Side-chain substitutions in a nanobody directed at a cyanobacterial Mg chelatase-related domain

A protein surface made of polar side chains and exposed backbone is already well served by water, and a binder must replace that water with groups of suitable shape and charge. The site considered here, on the Mg chelatase-related protein C-terminal domain-containing protein of an unclassified Cyanobacteriota, poses this problem across a loop and the helical residues flanking it. All structures and all effects on binding described below are computed, and none has been measured in the laboratory.

Target sequence: MIEFPLPTAAARQTLWQQAIPADLNLDRQVRWARLAKLPLSGGEIMALAQTAIALAQQSDPPLLTLAHLKQSLALHQPGLAWPSQRKPPPHP

Starting nanobody (VHH) sequence: QVQLQESGGGLVQAGDSLRLSCTTSGSISSFKVMGWFRQAPGEEREFGASITSTGRTNYADSVKGRFTISRDNAKNTVYLQMNSLKAEDTAVYYCAAAKLNASYWAEDYDYWGQGTQVTVSS

Modelled complex:
């Protein structure tokens, strides 16, 4: 079986940052570098992002949380585990 | 090559106000997000405030209500108005910019100024 390679982690990070509007507030636990660790195609990233955005917009004011992203992942990729982000978070 | 240049730092007394400016070498509208971070000696660089290209703002809890970020697209400048300054606000303040979505994490910002020192004496 021949499979096309997934986008690199750097490319996936860019895709996530493009998929989620800058004006949508993010909870502090949401990190682009952690999302980039999910081994997803560009199309899968866009689909997950759209569902997560819709979930975030149910709040007033809208807020995208880690729970929304985990829920979207479970809906779109039910066999894929959420990557760990315990220690230490990168901080320049 | 994008350059960010901070100005307006200095030595002030607690309770004073200070306004920082950050001027970009290119059009400020090319960035989705601009922000201010600060770093006290021996500390990691800490998020202070951000502003999106449409003017939506976000603040760290420690500065909310005292600091105001704003932008002037015609002058390619972002401002940080700092009121009611405290000794704990003493830090080097860095202007940061991102062409992509960014928020609380310095790792999300691709362009950085050299920093301007703010010192608040009691």
């Amino acid at each position: 079986m021949i499979e096309f390679p997934l986008p690199t982690a750097a490319a996936r990070q860019t895709l996530w940052q493009q998929a989620i509007p800058a004006d949508l507030n993010l909870d502090r636990q949401v990190r682009w570098a952690r999302l980039a660790k999910l081994p997803l195609s560009g199309g899968e990233i866009m689909a997950l992002a759209q569902t997560a955005i819709a979930l975030a917009q149910q709040s007033d004011p809208p807020l995208l949380t880690l729970a929304h992203l985990k829920q979207s992942l479970a809906l779109h990729q039910p066999g894929l585990a959420w990557p760990s982000q315990r220690k230490p978070p990168p901080h320049p | 090559q994008v350059q960010l240049q901070e100005s307006g730092g200095g030595l002030v007394q607690a309770g004073d106000s200070l306004r920082l400016s950050c001027t970009t070498s290119g059009s400020i509208s090319s960035f989705k997000v601009m922000g201010w971070f600060r770093q006290a000696p021996g500390e990691e660089r800490e998020f202070g405030a951000s502003i999106t290209s449409t003017g939506r703002t976000n603040y760290a809890d420690s500065v909310k209500g005292r600091f105001t970020i704003s932008r002037d697209n015609a002058k390619n400048t972002v401002y940080l108005q700092m009121n009611s300054l405290k000794a704990e606000d003493t830090a080097v303040y860095y202007c940061a910019a991102a062409k992509l979505n960014a928020s609380y994490w310095a790792e999300d910002y691709d362009y950085w100024g050299q920093g301007t020192q703010v010192t608040v004496s009691s």

Numbering is sequential along each chain and follows no antibody scheme. Initially, the binder's CDR2 meets target Ala22 and Asp23, while its CDR3 reaches from target Thr14 and Gln17 across the loop to Arg28, Arg31 and Trp32. Each variant is made from, and compared with, the working design, meaning the best so far. Substitutions always refer to the binder.

Following Y104N+D108M, both in CDR3, the complex is predicted to be far less stable. In the starting design, binder Tyr104 lies against target Arg28 and binder Asp108 against target Trp32. The variant cannot be placed reliably on the target, so its contacts are unknown. Losing a ring, losing a charge or both could be responsible.

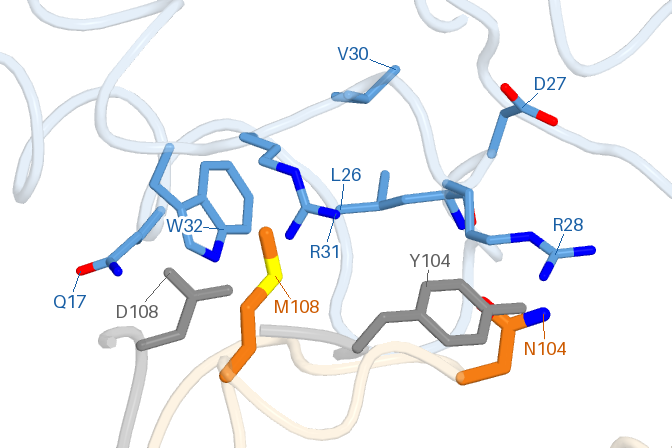
Y104N+D108M near target Arg28, Arg31 and Trp32, with old side chains gray, new ones orange and target residues blue, as in all close-ups. These views use one predicted model apiece and draw its polar contacts as dashes; a bond that most other predictions lack is treated as absent in the text.

Once R56K is introduced in CDR2, the nanobody becomes a tighter binder in the prediction. Lysine keeps the arginine's contact with target Asp23 and adds a hydrogen bond to target Asn25, perhaps because its compact amine fits there more easily while remaining positive. Elsewhere, binder Lys32 in CDR1 gains contact with target Ala22, and framework Asp61 loses its salt bridge to target Arg28. R56K enters the working design.

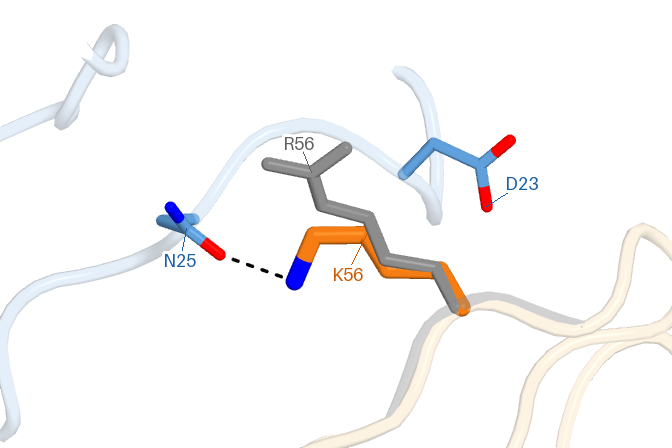
R56K with target Asp23 and Asn25.

The Y104N+W105F variant, altered at adjacent CDR3 positions, is predicted to bind far less tightly than the working design. No dependable arrangement of the complex emerges. Binder Trp105 had rested on target Arg31 and hydrogen-bonded to the backbone of target Arg28, a bond that a phenylalanine side chain cannot make. The ring at binder position 104 disappears too, so the loss cannot be assigned to either change.

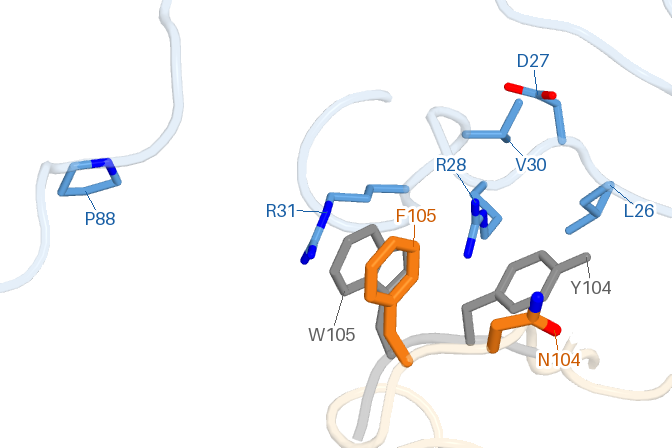
Y104N+W105F near target Arg28, Val30 and Arg31.

With L100Y+E107D installed in CDR3, the nanobody is expected to be a superior binder. Binder Tyr100 retains the leucine's contacts with target Thr14 and Gln17 and extends to Gln18, where it also forms a hydrogen bond. Binder Asp107 preserves the salt bridge to target Arg31, touches target Ala33 and bonds through its backbone to target Gln13. The bridge from binder Asp61 to target Arg28 returns, although binder Lys32 leaves target Ala22. A broader ring and a shorter acid may together seat CDR3 more closely, and both are carried forward.

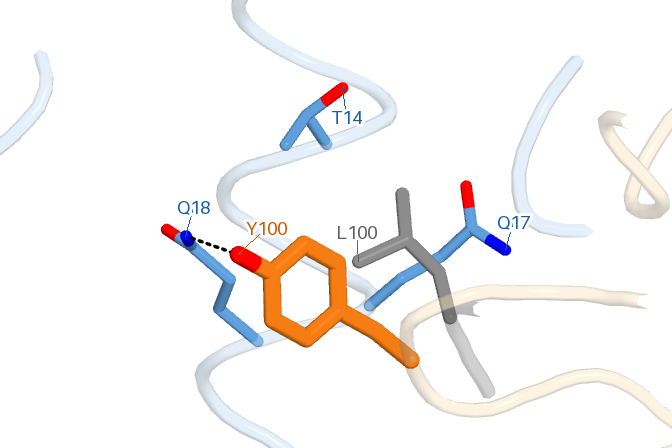
L100Y with target Thr14, Gln17 and Gln18.

Under N101Y+D108Y, again in CDR3, the predicted interface becomes far weaker. Binder Asn101 had been nestled among target Gln17, Ala22 and Trp32, bonding to the backbone of Ile20 and Pro21, while binder Asp108 bonded to the backbone of target Trp32 and Ala33. The variant has no trustworthy placement. Bulky rings plausibly crowd these polar sites, but their separate effects are unknown.

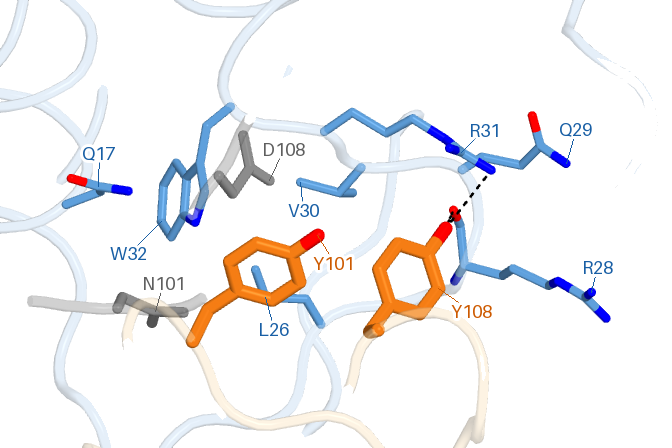
N101Y+D108Y near target Gln17, Arg31 and Trp32.

The predicted grip of the Y104G variant on the target loosens. Glycine leaves this CDR3 position without a persistent contact, where tyrosine had leaned on target Arg28. The salt bridge from binder Asp61 to that arginine and the bond from binder Asp108 to target Ala33 also vanish, and a new bond from binder Ser103 to the backbone of target Val30 does not compensate. The ring probably contributes by covering the arginine, and glycine may also make CDR3 more flexible.

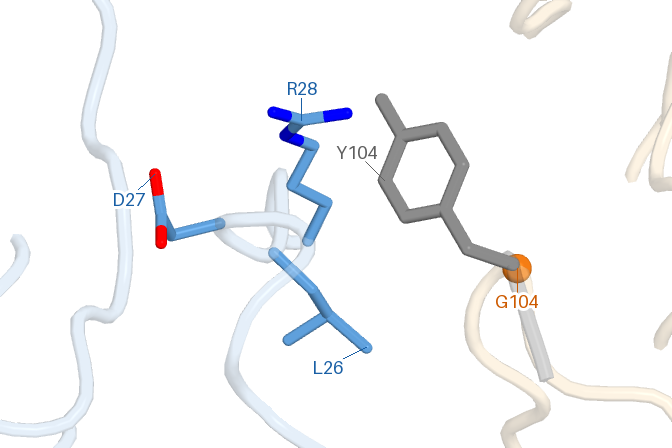
Y104G near target Leu26, Asp27 and Arg28.

Following Y100R+Y104D, the modelled complex is far less stable. Charged groups replace the CDR3 rings that met target Thr14, Gln17 and Gln18 on one side and Arg28 on the other, and the binder's position becomes uncertain. An aspartate might seem a natural partner for target Arg28, but any such attraction is insufficient in this combination.

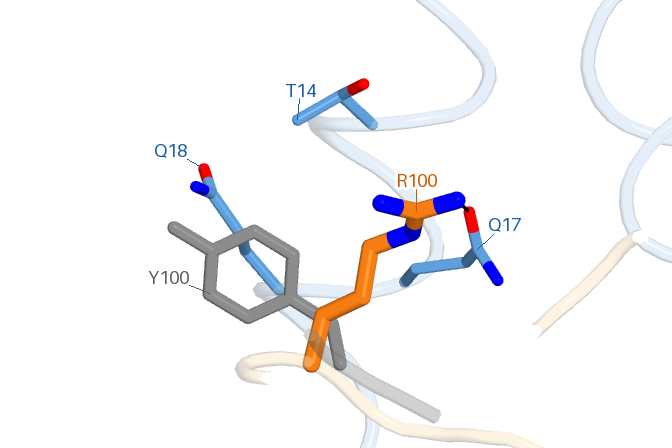
Y100R with target Thr14, Gln17 and Gln18.

Once N101Q+D108E is introduced, the nanobody becomes a tighter binder by prediction. Each CDR3 side chain keeps its functional group and grows by a methylene. Binder Gln101 retains its backbone bonds to target Gln17 and gives up the asparagine's bonds to the backbone of target Ile20 and Pro21. It instead fits against those residues, Ala22 and Leu26, and hydrogen-bonds to target Trp32. Binder Glu108 still engages target Gln17 and Trp32, though no longer Arg31 or Ala33, and binder Lys32 regains target Ala22. Fuller occupation of the loop by glutamine is a plausible cause, but neither substitution is tested alone. Both join the working design.

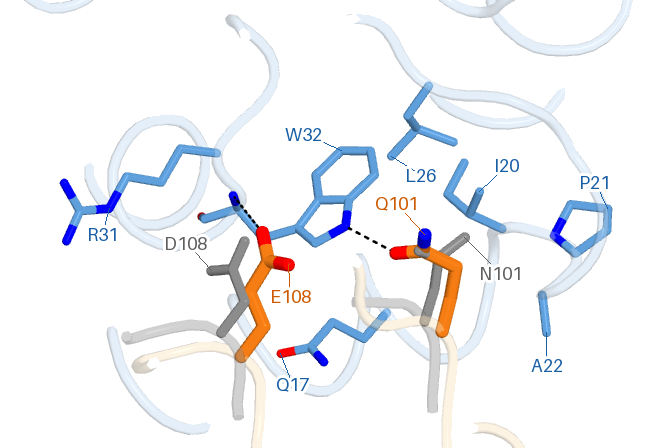
N101Q+D108E with target Gln17, Ile20, Pro21, Ala22, Leu26 and Trp32.

The T54A+E108I variant, changed in CDR2 and CDR3 respectively, is computed to bind far less tightly than the working design. Binder Thr54 had hydrogen-bonded to target Asp23, and binder Glu108 to the backbone of target Trp32. Neither nonpolar side chain can supply such a bond, which may explain why no credible binding geometry is found.

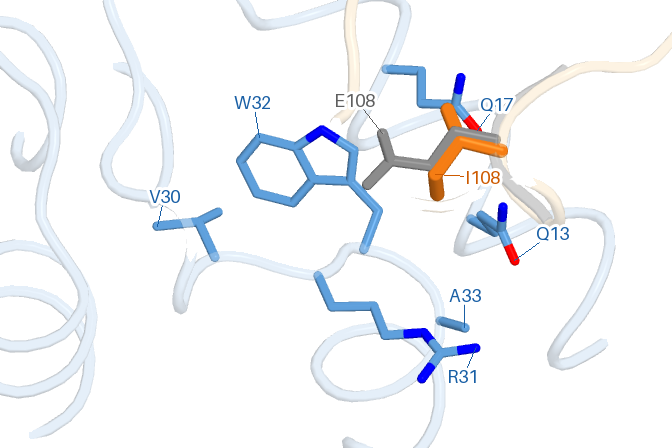
E108I, laid onto the working design's pose, near target Gln17, Arg31 and Trp32.

With Y100F installed in CDR3, the nanobody is predicted to be a roughly equivalent binder. Phenylalanine still covers target Thr14, Gln17 and Gln18 but loses the hydrogen bond to Gln18, while binder Tyr104 gains one to the backbone of target Leu26. The hydroxyl at position 100 therefore appears dispensable. The working design keeps tyrosine.

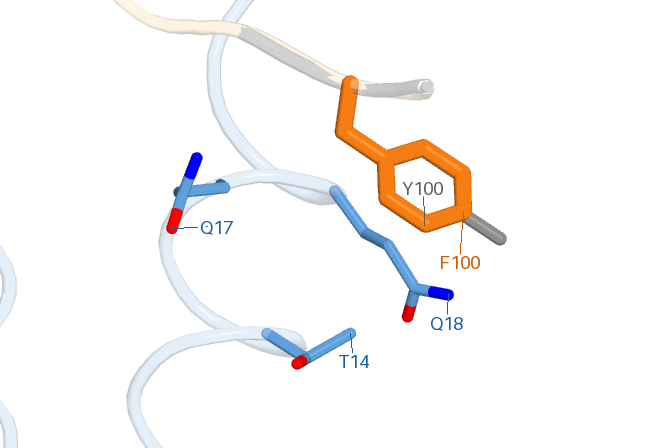
Y100F with target Thr14, Gln17 and Gln18.

Under D107T+E108Q, the interface is expected to become far weaker. These neighbouring CDR3 acids had provided the salt bridge to target Arg31 and a bond to the backbone of target Trp32. Their replacements are polar but neutral, and the complex cannot be modelled with assurance. Negative charge seems valuable here, although the pair does not show which acid matters more.

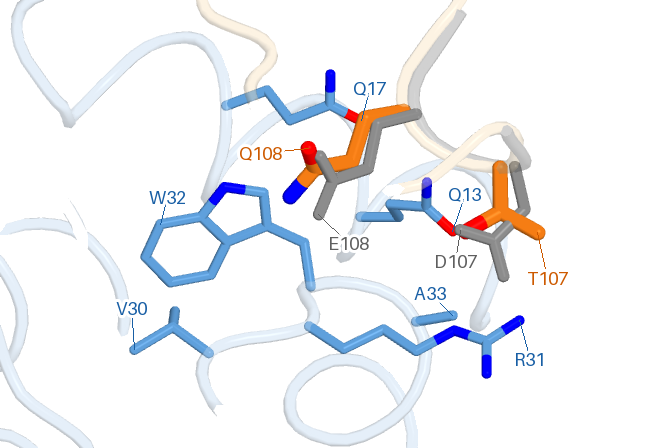
D107T+E108Q, laid onto the working design's pose, near target Gln13, Arg31 and Trp32.

The modelled grip of the T54N variant neither tightens nor loosens appreciably. Like threonine, asparagine at this CDR2 position touches target Asp23 and hydrogen-bonds to it, suggesting that either small donor serves the carboxylate. Threonine is retained.

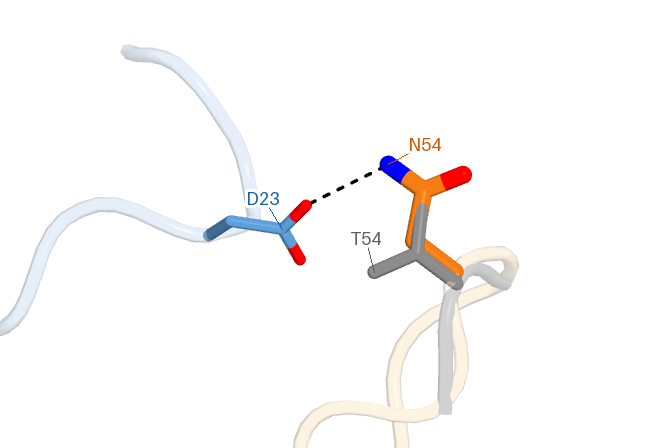
T54N with target Asp23.

Following D107Y in CDR3, the complex is computed to be far less stable. Tyrosine finds contacts of its own, lying against target Gln13 and Ala33 and bonding to the backbone of Trp32 and Ala33, but the salt bridge to target Arg31 is gone. Binder Trp105 also loses its bonds to the backbone of target Arg28 and Val30, and binder Glu108 its bond to that of target Trp32. The new contacts apparently cannot repay the lost charge pair and the disturbance to neighbouring residues.

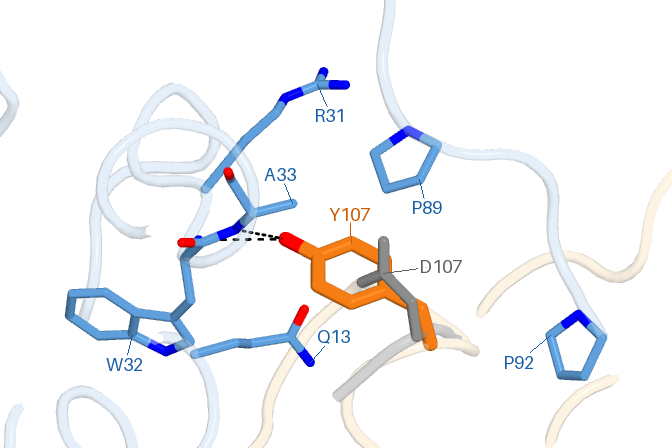
D107Y with target Gln13, Arg31, Trp32 and Ala33.

Once K56E+D107Y is introduced, spanning CDR2 and CDR3, the nanobody becomes a far weaker binder in the model. Its placement is unresolved. Besides removing the acid opposite target Arg31, the pair puts a negative charge where lysine met target Asp23 and Asn25. Repulsion is plausible, but D107Y alone already causes a large predicted loss, so the effect of K56E remains unknown.

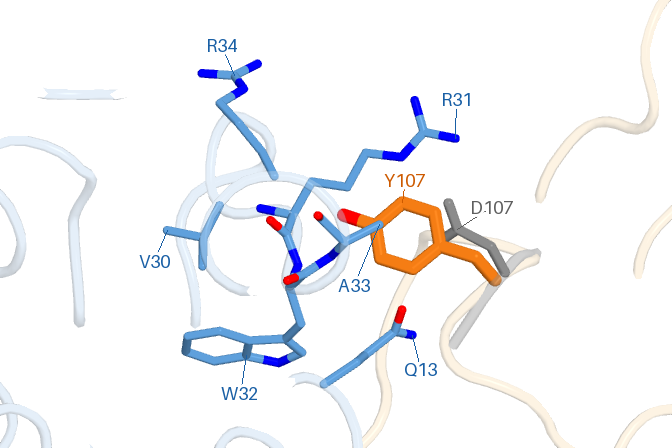
D107Y, laid onto the working design's pose, near target Gln13, Arg31 and Ala33.

The Q101V+Y104P variant, with both changes in CDR3, is predicted to bind far less tightly than the working design. No reliable structure of the complex results. Valine lacks the reach and amide with which binder Gln101 filled the target loop and bonded to target Trp32. Proline removes the aromatic ring beside target Arg28 and constrains the backbone. Either could upset the fit.

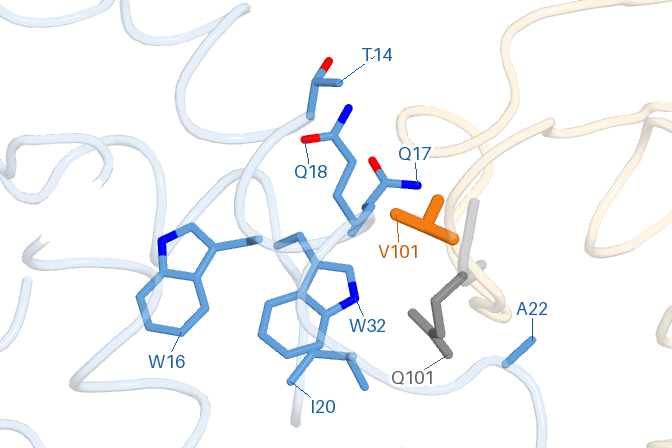
Q101V, laid onto the working design's pose, near target Gln17, Ile20, Ala22 and Trp32.

With T52Y+S103H installed, in CDR2 and CDR3 respectively, the nanobody is expected to be a far inferior binder. Binder Tyr52 keeps the threonine's contact with target Ala22 but loses its contact and hydrogen bond with Asp23, and binder Thr54 loses its bond to that aspartate too. Binder His103 rests on target Leu26, which serine only grazed. Binder Gln101 trades its bond to target Trp32 for bonds to the backbone of Pro21 and Ala22. Disrupted bonding around target Asp23 is a likely cause, though the histidine may contribute.

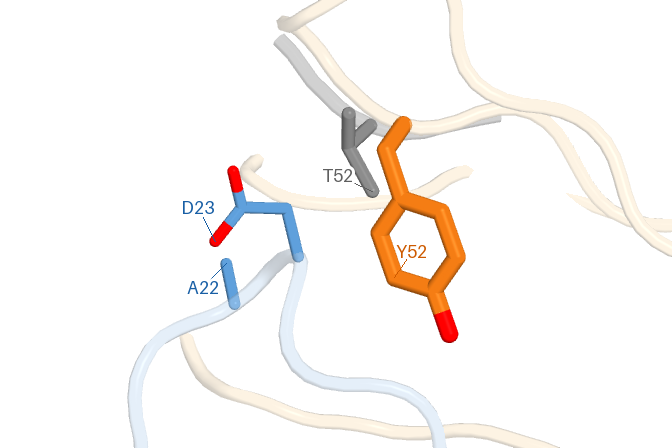
T52Y with target Ala22 and Asp23.

Under Y100W+Y104H, both in CDR3, the predicted interface becomes neither clearly stronger nor clearly weaker. Binder Trp100 lies against target Gln17 and Gln18, without the tyrosine's contact with Thr14 or bond to Gln18. Binder His104 maintains the contact with target Arg28, and binder Ser103 settles against target Leu26. Other aromatic rings seem to be tolerated at these positions, at least together, and the working design is unchanged.

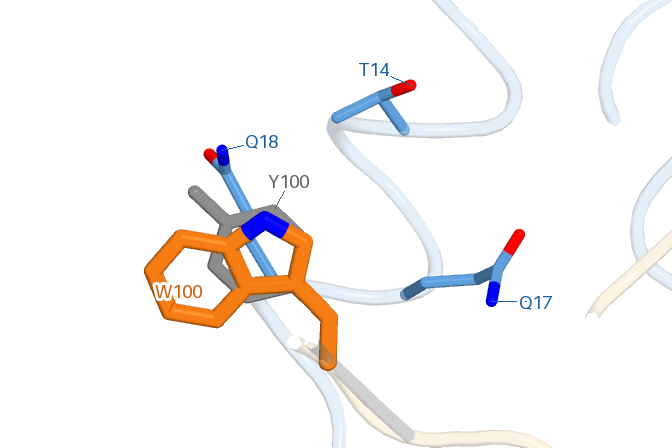
Y100W with target Thr14, Gln17 and Gln18.

The best design overall carries R56K+L100Y+N101Q+E107D+D108E. It is predicted to bind far better than the starting nanobody, and its interface is modelled with confidence.

Final sequence: QVQLQESGGGLVQAGDSLRLSCTTSGSISSFKVMGWFRQAPGEEREFGASITSTGKTNYADSVKGRFTISRDNAKNTVYLQMNSLKAEDTAVYYCAAAKYQASYWADEYDYWGQGTQVTVSS

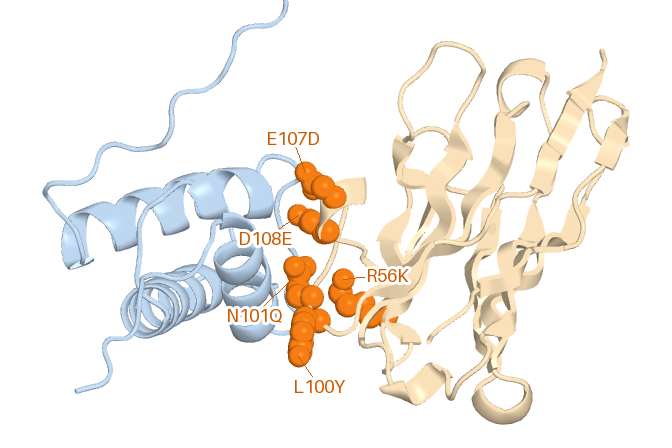
The whole final complex, with the target pale blue, the binder pale orange and side chains that differ from the start as orange spheres.

For this target, the predictions favor small hydrogen-bond donors facing target Asp23, with threonine at binder position 52 and threonine or asparagine at 54, alongside lysine at 56 to reach target Asn25. In CDR3 they favor an aromatic ring at 100 over target Gln17 and Gln18, a ring at 104 against target Arg28, and retention of tryptophan at 105 against target Arg31. They also favor a short acid at 107 to pair with target Arg31 and, as a combination, glutamine at 101 within the target loop and glutamate at 108 beside target Trp32.

The clearest changes to avoid are stripping the side chain from binder position 104 and replacing the acid at 107 with tyrosine, since each lowers predicted binding on its own. Bulk at 52, tyrosine or valine at 101, charge at 100 or 104 and neutral residues at 108 are disfavored on the weaker evidence of paired substitutions. Overall, the predictions reward modest adjustments of length and shape that preserve charge pairing and the hydrogen-bond network.